The target was a Knr4/Smi1-like domain-containing protein from Paracoccus, with this sequence: MDWSAELRSALPPPAHVAAAPSAADWAAAEAALGVTLPADYKQFLSEWGPAQVGAFFYTLSPGHPNRVVELVEKARYVTHALGTLKAHHPRTYTAPVFPDEGGFLAWGLTDNGDFLGWMVTGGDPAAWPAAVWGEEEGTPEVFEGTGFGALMAGIVTGTIRPAAFPADVWDEMPLAMEPLASE

The starting design was a minibinder of 64 residues: RREERFARARDVLRAAVEIIEGEPLDENSAVLFIKTPDGRHFVLFLFLENGEVLDLILPEVEPQ

Folding the sequences together gives this model.
């Protein structure tokens, strides 16, 4: 199923996209992270833009002028946090964290402090499953066979409900999307 | 929610906590290991800009 057609049907893209990453922003982010990022993630940020979704979670994006939602800086912060938790609580925090092989790389956060990301399982970004790492959980919920776009569409339509998300996220449908403009 | 996280962090810190350990992670982030008077343990991760806290997470952890 085409994730973008499903998402577009539930949540039409805005007429004007604010703060979409430039080609230079993508190149810099991929160089800093040492990976090619998934095409569906690039498509989403091109068509919908950096966004807060359902008044609950928000995307990270390359080159965003607001550092709180900038991909490289914020993913490093999440990596340091999870890495520190693993080092000090290795029996609780057992899942790999990027850049370790198969490790979690964040692309979003919730208002409750959960992380959304990928498990970076190899050199083909199209194969990376999306995952949600709940606050205070030692391992993420991994959505096998589900990439960024399919998870976004699933959350927006309520067909995928991550365990860490409170049920009231879906009390008001359709889910709203607000742009994360530069200021 | 974000405001609630910041309010919760403030409430934890007001409880006359013992800072077991703290250090910068890099120029824009820091970690503090915290014990409250009632014996709960937290790890405070700060996201910073010029000393200002732009974001934080405060997971509760088990004592080691």
């Amino acid at each position: 199923m085409d994730w973008s057609a499903e998402l577009r049907s539930a949540l039409p893209p805005p007429a004007h996209v604010a703060a979409a990453p430039s080609a230079a922003d993508w190149a810099a982010a991929e160089a800093a992270l040492g990976v090619t990022l998934p095409a569906d993630y690039k498509q989403f940020l091109s068509e919908w833009g950096p966004a807060q979704v359902g008044a609950f979670f928000y995307t990270l994006s390359p080159g965003h002028p607001n550092r709180v939602v900038e991909l490289v800086e914020k993913a490093r912060y999440v990596t340091h946090a999870l890495g520190t938790l693993k080092a000090h609580h290795p029996r609780t925090y057992t899942a790999p964290v990027f850049p370790d092989e198969g490790g979690f790389l964040a692309w979003g956060l919730t208002d409750n402090g959960d992380f959304l990301g990928w498990m970076v399982t190899g050199g083909d970004p199209a194969a990376w499953p999306a995952a949600v790492w709940g606050e205070e959980e030692g391992t993420p919920e991994v959505f096998e066979g589900t990439g960024f776009g399919a998870l976004m569409a699933g959350i927006v339509t309520g067909t995928i409900r991550p365990a860490a998300f409170p049920a009231d996220v879906w009390d008001e449908m359709p889910l709203a999307m607000e742009p994360l403009a530069s200021e | 929610r974000r405001e609630e996280r910041f309010a919760r962090a403030r409430d934890v810190l007001r409880a006359a906590v013992e800072i077991i350990e703290g250090e910068p992670l890099d120029e824009n982030s820091a970690v503090l290991f915290i014990k409250t008077p009632d014996g709960r343990h937290f790890v405070l991760f700060l996201f910073l800009e010029n000393g200002e806290v732009l974001d934080l997470i405060l997971p509760e952890v088990e004592p080691q």

The site centred on a target helix carrying Lys74, Tyr77, His80, Ala81, Thr84 and Leu85. Around it lay target loops presenting Arg67 and Val68, His89, and the acidic Asp111, Glu135 and Glu136. The binder laid its third and fourth strands against this surface, with Phe45, Phe47 and Ile57 gathered around the target's Tyr77, while its Arg1 and Arg5 reached the target's Asp111.

Nothing here was measured: the structures were predicted, and every effect on binding was judged by computation from the modelled interface. Each candidate was made from the best design so far, which I'll call the parent, and compared with it.

We began with p.Leu46Val + p.Glu62Gln, and this candidate ranked lower than the parent. Before and after, binder positions 46 and 62 only grazed the target's Tyr77 and His89, respectively. Elsewhere some packing was gained, but the binder's Phe47 left the target's Glu73 and Lys74, and its Ile57 lost a backbone hydrogen bond to the target's Tyr77. The cost may therefore have been indirect, through the seating of the strands.

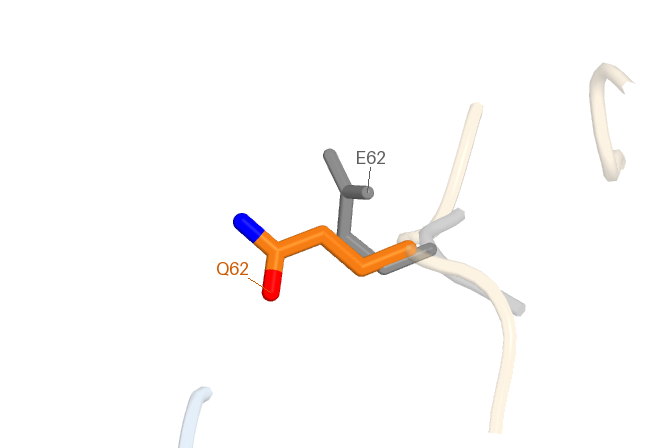
The p.Glu62Gln swap, with no target residue near enough to draw; close-ups show the old side chain in gray, the new in orange and target residues in blue. These views use one predicted model apiece and draw its polar contacts as dashes; the description keeps to bonds found in a majority of the models.

With p.Glu49Tyr + p.Glu60Arg, predicted affinity decreased sharply. The binder's Tyr49 still lay against the target's Arg67, and its Arg60 kept the backbone hydrogen bond to the target's Glu136 while removing a close pairing of negative charges. On paper, that looked helpful. However, the target's Arg67 lost both an acidic neighbour and its hydrogen bond to the backbone of binder Leu48. Those changes may have contributed, but they did not clearly explain so large a drop.

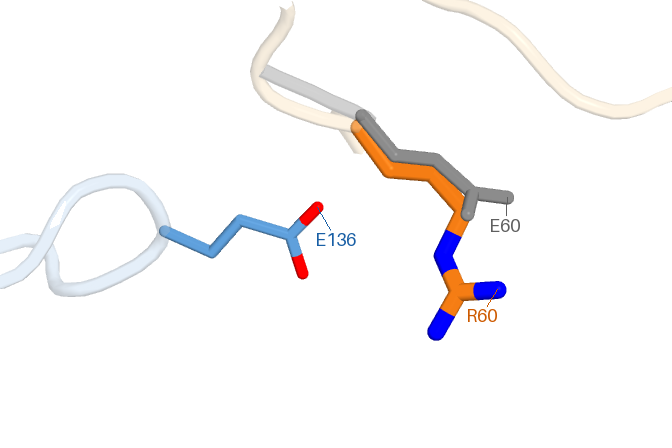
The p.Glu60Arg swap beside the target's Glu136.

Next came p.Phe45Met + p.Phe47His, a far poorer predicted binder. In the parent, Phe45 had covered the target's Tyr77, Ala81, Thr84 and Leu85, and Phe47 had nestled among the target's Arg67, Val68, Glu73, Lys74 and Tyr77. The candidate could not be placed reliably, so I had no new contacts to read. Trading both phenyl rings for a flexible chain and a smaller, polar ring plausibly removed too much hydrophobic surface at once.

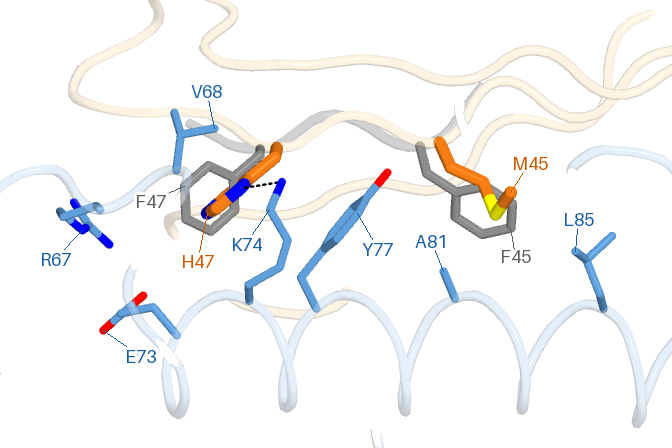
The p.Phe45Met + p.Phe47His swaps among target residues including Arg67, Lys74, Tyr77 and Leu85.

For p.Phe47Val + p.Leu56Ala, computed binding stayed about level, and the parent was kept. Of the phenylalanine's target partners, Val47 retained only Tyr77, which binder position 56 brushed both before and after. The binder's Leu48 and Glu49 let go of the target's Arg67, while new contacts formed with the target's Arg76, His80 and Asn112. Perhaps these offset the losses; in this combination, the ring at position 47 was dispensable.

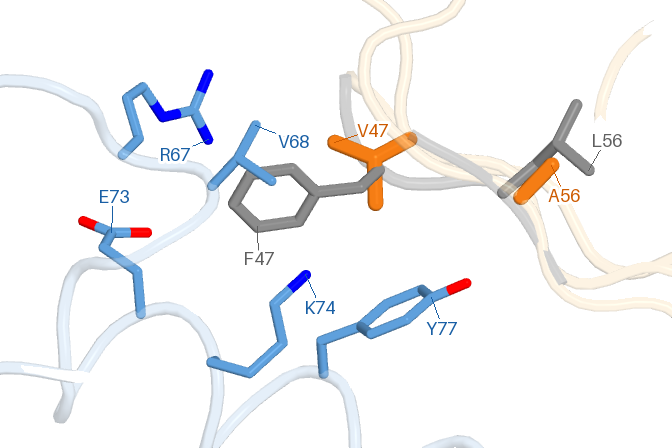
The p.Phe47Val + p.Leu56Ala swaps with the target's Arg67, Val68, Glu73, Lys74 and Tyr77.

The candidate carrying p.Asn28Asp + p.Glu60Tyr was far inferior by the score. The parent's Asn28 had rested on the target's Arg67, and its Glu60 had made a backbone hydrogen bond to the target's Glu136. An aspartate near an arginine might have seemed attractive, but no dependable arrangement of the complex emerged. Replacing Glu60 had again accompanied a large drop, though never as a lone swap.

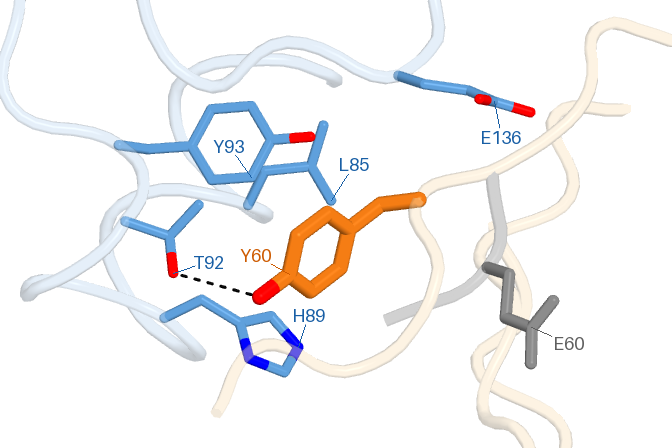
The p.Glu60Tyr swap with the target's Leu85, His89, Thr92, Tyr93 and Glu136.

Then came p.Phe45Met + p.Val61Thr, and computed binding went down. The binder's Met45 preserved the backbone hydrogen bond to the target's Tyr77 and the packing against Tyr77, Ala81 and Leu85, but no longer reached Thr84 on that helix. Its Thr61 met the target's His89 as valine had. I read this as a hint that a broad ring covered the helix better than a slender chain, although the threonine could have shared the blame.

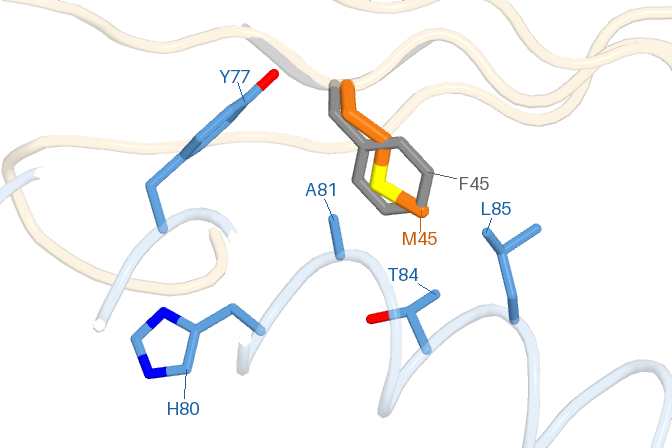
The p.Phe45Met swap facing the target's Tyr77, His80, Ala81, Thr84 and Leu85.

With p.Leu58Asn + p.Pro59Val, predicted affinity increased, and this candidate became the parent. The binder's Leu58 had only skimmed the target's Glu135 and Glu136, and Asn58 made no lasting contact. Val59 sat against the target's Leu85, as proline had. Nearby, binder Asp55 and Ile57 gained packing on the target's Lys74 and Tyr77, respectively, while some packing on its Glu73 and Arg67 disappeared. Valine generally suits a strand better than proline, so a more regular fourth strand was one possible explanation, but the swaps were not tested apart.

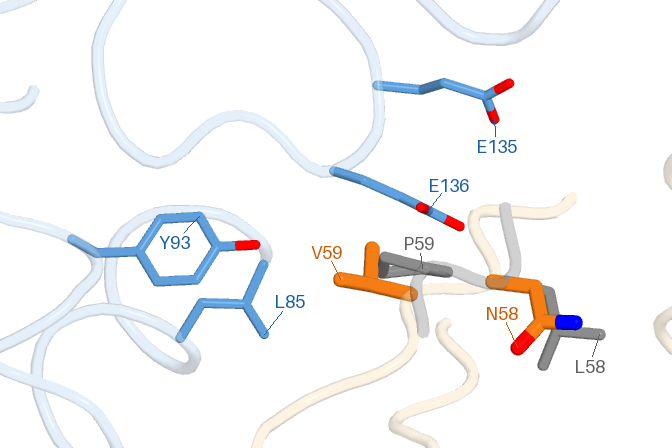
The p.Leu58Asn + p.Pro59Val swaps near the target's Leu85, Tyr93, Glu135 and Glu136.

On that parent, p.Arg14Ala + p.Val53Ala ranked much lower. Neither binder position held a persistent contact with the target, before or after. A hydrogen bond between the backbones of binder Arg2 and target Asp111 vanished, which hardly accounted for the size of the fall. Trimming both side chains may have weakened the binder's own fold.

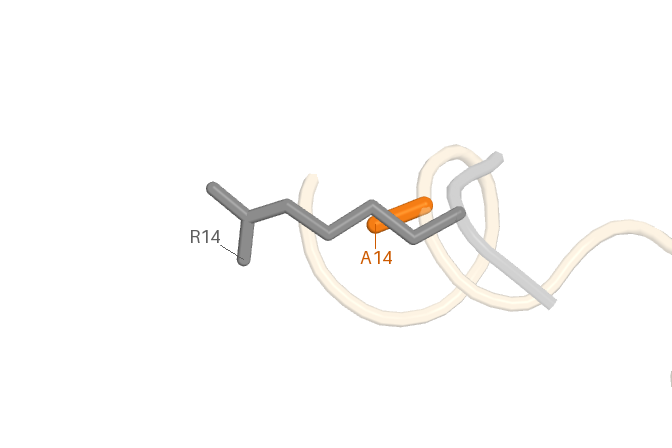
The p.Arg14Ala swap, with no target residue close enough to show.

The pair p.Ala7Arg + p.Pro37Asp gave a better predicted binder, and both swaps were carried forward. Position 7 in the binder's first helix and position 37 in a loop had no stable target partners in either form. The binder's Glu23 gained a backbone hydrogen bond to the target's His80, while its Arg2 lost the bond to the target's Asp111, so that loss was evidently tolerable. Any benefit was probably indirect, through shape or overall charge distribution.

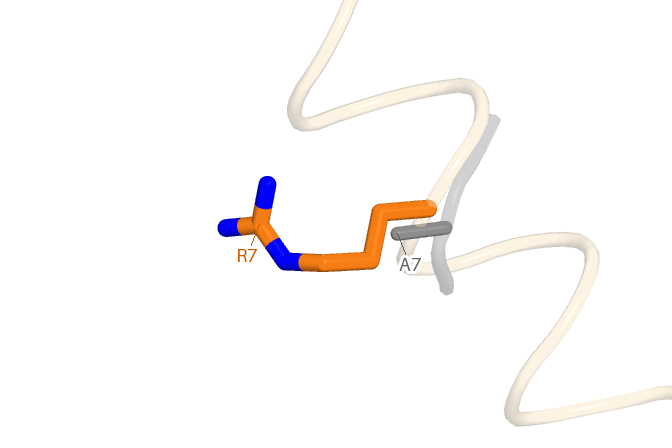
The p.Ala7Arg swap, with no target residue within drawing distance.

The single swap p.Glu21Pro was superior by the score and gave us a new parent. Neither glutamate nor proline engaged the target from this spot in the binder's first strand. Yet binder Leu25 gained a backbone hydrogen bond to target His80, binder Arg8 formed a salt bridge with target Glu136, and binder Arg2 recovered its bond to target Asp111. Here the credit belonged to one swap. Proline restricts the backbone, and it may have steadied the loop that followed.

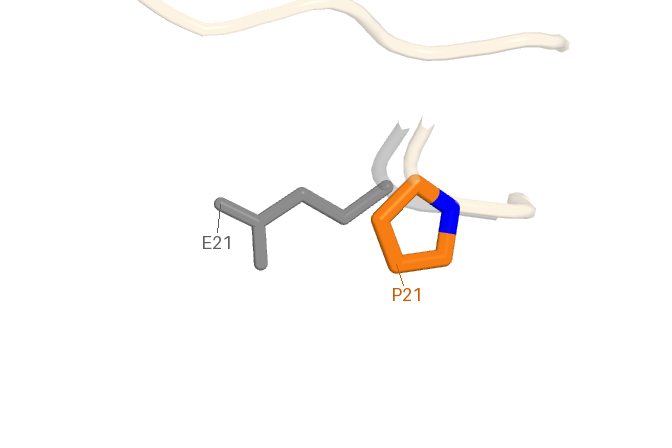
The p.Glu21Pro swap, with no target residue near enough to appear.

After p.Leu25Pro + p.Gly39Asn, the ranking was essentially unchanged, so the parent stayed. The binder's Leu25 had leaned on the target's Arg76 and His80, with a backbone hydrogen bond to the latter. Proline, which lacks an amide hydrogen, kept only the His80 packing, and binder position 39 remained unengaged. Salt bridges from binder Arg8 to target Glu136 and from binder Glu49 to target Arg67 also went, while binder Phe47 regained target Glu73. These peripheral contacts seemed negotiable.

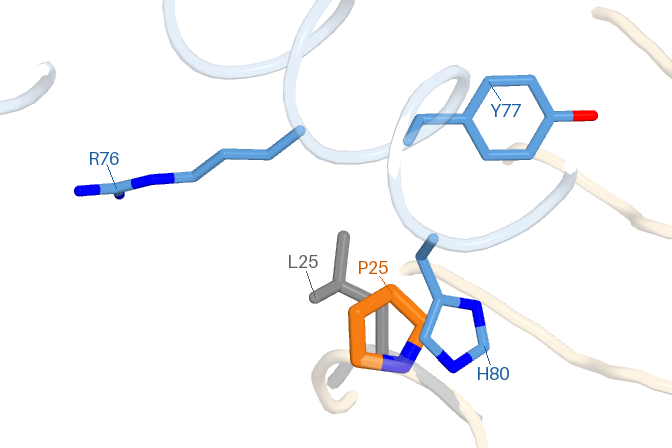
The p.Leu25Pro swap alongside the target's Arg76, Tyr77 and His80.

With p.Arg5Met + p.Phe45Leu, computed binding went down steeply. The parent's Arg5 had hydrogen-bonded to the backbone of target Asp111 and lain against the adjoining Asn112 and Gly113; methionine held none of these. The binder's Arg1 and Arg2 lost contacts too, including Arg1's salt bridge to target Asp168. Leu45 touched the target's Tyr77, His80 and Ala81, but gave up Thr84, Leu85 and the backbone bond to Tyr77. Either swap could have driven the decline, which extra packing by binder Ile57 did not prevent.

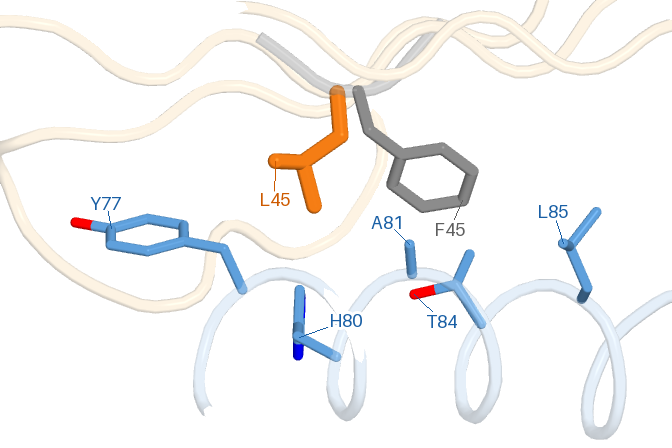
The p.Phe45Leu swap against the target's Tyr77, His80, Ala81, Thr84 and Leu85.

The next candidate, p.Phe47Asp + p.Ile57Tyr, ranked far lower. The binder's Asp47 kept none of the ring's contacts with the target's Arg67, Val68, Lys74 and Tyr77. Binder position 57 moved from the target's Tyr77 and Phe115 to its Leu85 and Glu136, and the binder as a whole shifted, bringing its Leu54 and Asp55 onto target Tyr77. A short, charged side chain probably could not replace hydrophobic packing, even near basic residues, and tyrosine may have been too bulky for the isoleucine's place.

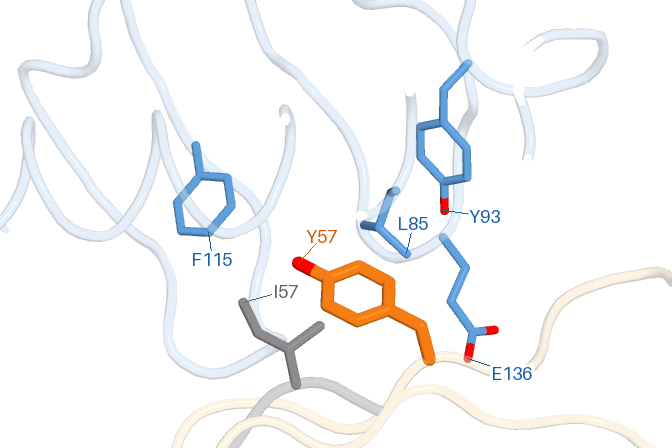
The p.Ile57Tyr swap, with the old binder overlaid on the new pose, near the target's Leu85, Tyr93, Phe115 and Glu136.

On its own, p.Glu49Trp made a poorer predicted binder. The glutamate's salt bridge with the target's Arg67 gave way to packing by the tryptophan and by binder Leu54. Binder Leu48 lost its backbone bond to that arginine, and binder Arg8 its bridge to target Glu136. Each of these links had disappeared before without a net penalty, so I suspected their combined loss, or the bulk of the new ring.

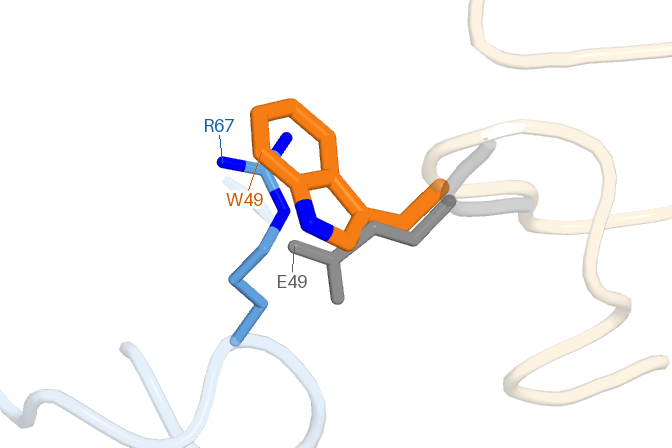
The p.Glu49Trp swap next to the target's Arg67.

For p.Arg8Tyr + p.Pro21Glu, predicted affinity hardly moved, and neither swap was kept. The binder's Arg8 had formed salt bridges with the target's Glu135 and Glu136, whereas tyrosine found no regular partner. Position 21 still had none. Removing those bridges while undoing a previously helpful proline might have been expected to hurt, and the contacts did not explain why it didn't.

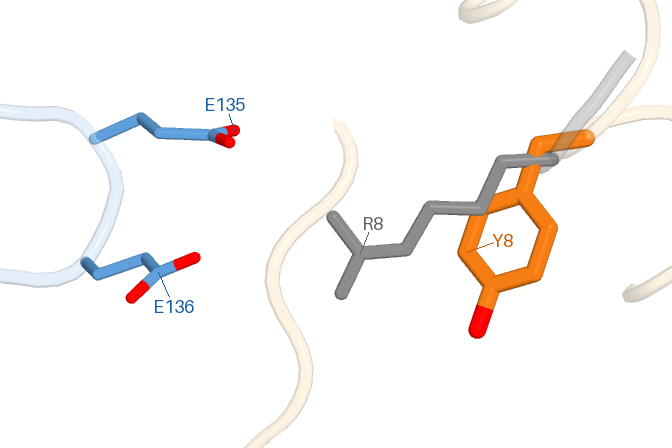
The p.Arg8Tyr swap with the target's Glu135 and Glu136.

The candidate with p.Ile20Arg + p.Asn58Leu was about equal by the score, leaving the parent in place. Binder position 20 stayed out of the interface, and restoring Leu58 removed only a glancing contact with target Glu136. The bridge from binder Glu49 to target Arg67 was lost too. Since leucine returned without evident cost, Val59 seemed the likelier source of the earlier gain from that pair.

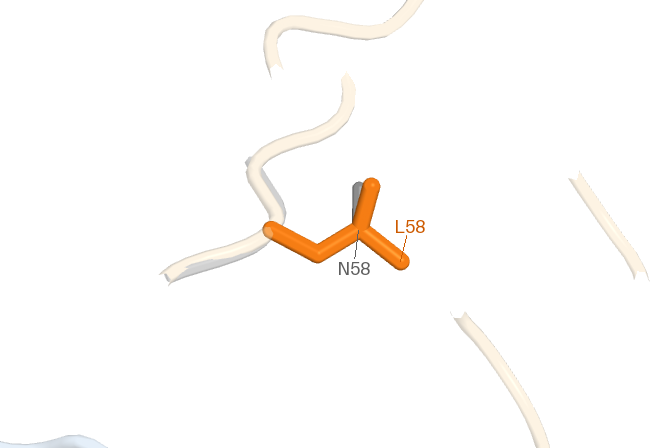
The p.Asn58Leu swap, with no target residue close enough to include.

That left p.Ala7Arg + p.Glu21Pro + p.Pro37Asp + p.Leu58Asn + p.Pro59Val as the best design. It ranked far higher than the start, and its interface was predicted with confidence. Its sequence was: RREERFRRARDVLRAAVEIIPGEPLDENSAVLFIKTDDGRHFVLFLFLENGEVLDLINVEVEPQ

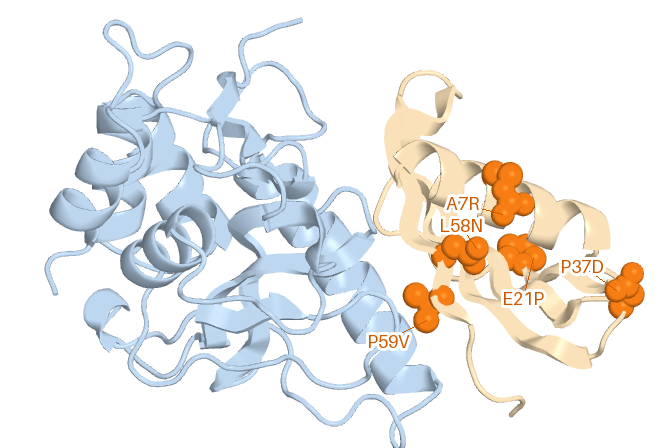
The whole final complex, with the target in pale blue, the binder in pale orange and side chains that differ from the start as orange spheres.

So what did this target want? The predictions favored a hydrophobic strand face against its helix: a phenyl ring at binder position 45 spanning target Tyr77 to Leu85, a nonpolar residue at 47, and a compact aliphatic one at 57 beside target Tyr77 and Phe115. Around that core, they favored keeping the binder's Arg1 and Arg5 at the target's Asp111 loop, Glu49 rather than a large aromatic beside target Arg67, and, more tentatively, Glu60 despite its acidic neighbour.

The changes to avoid were methionine or leucine at binder position 45, polar residues at 47, tyrosine at 57, methionine at 5, and alanines at 14 and 53, though all of that evidence came from paired swaps. Of the retained swaps, only Val59 packed directly on the target. The predictions thus favored preserving the central contacts and tuning the scaffold behind them, with a strand-friendly residue at 59 and a proline at 21.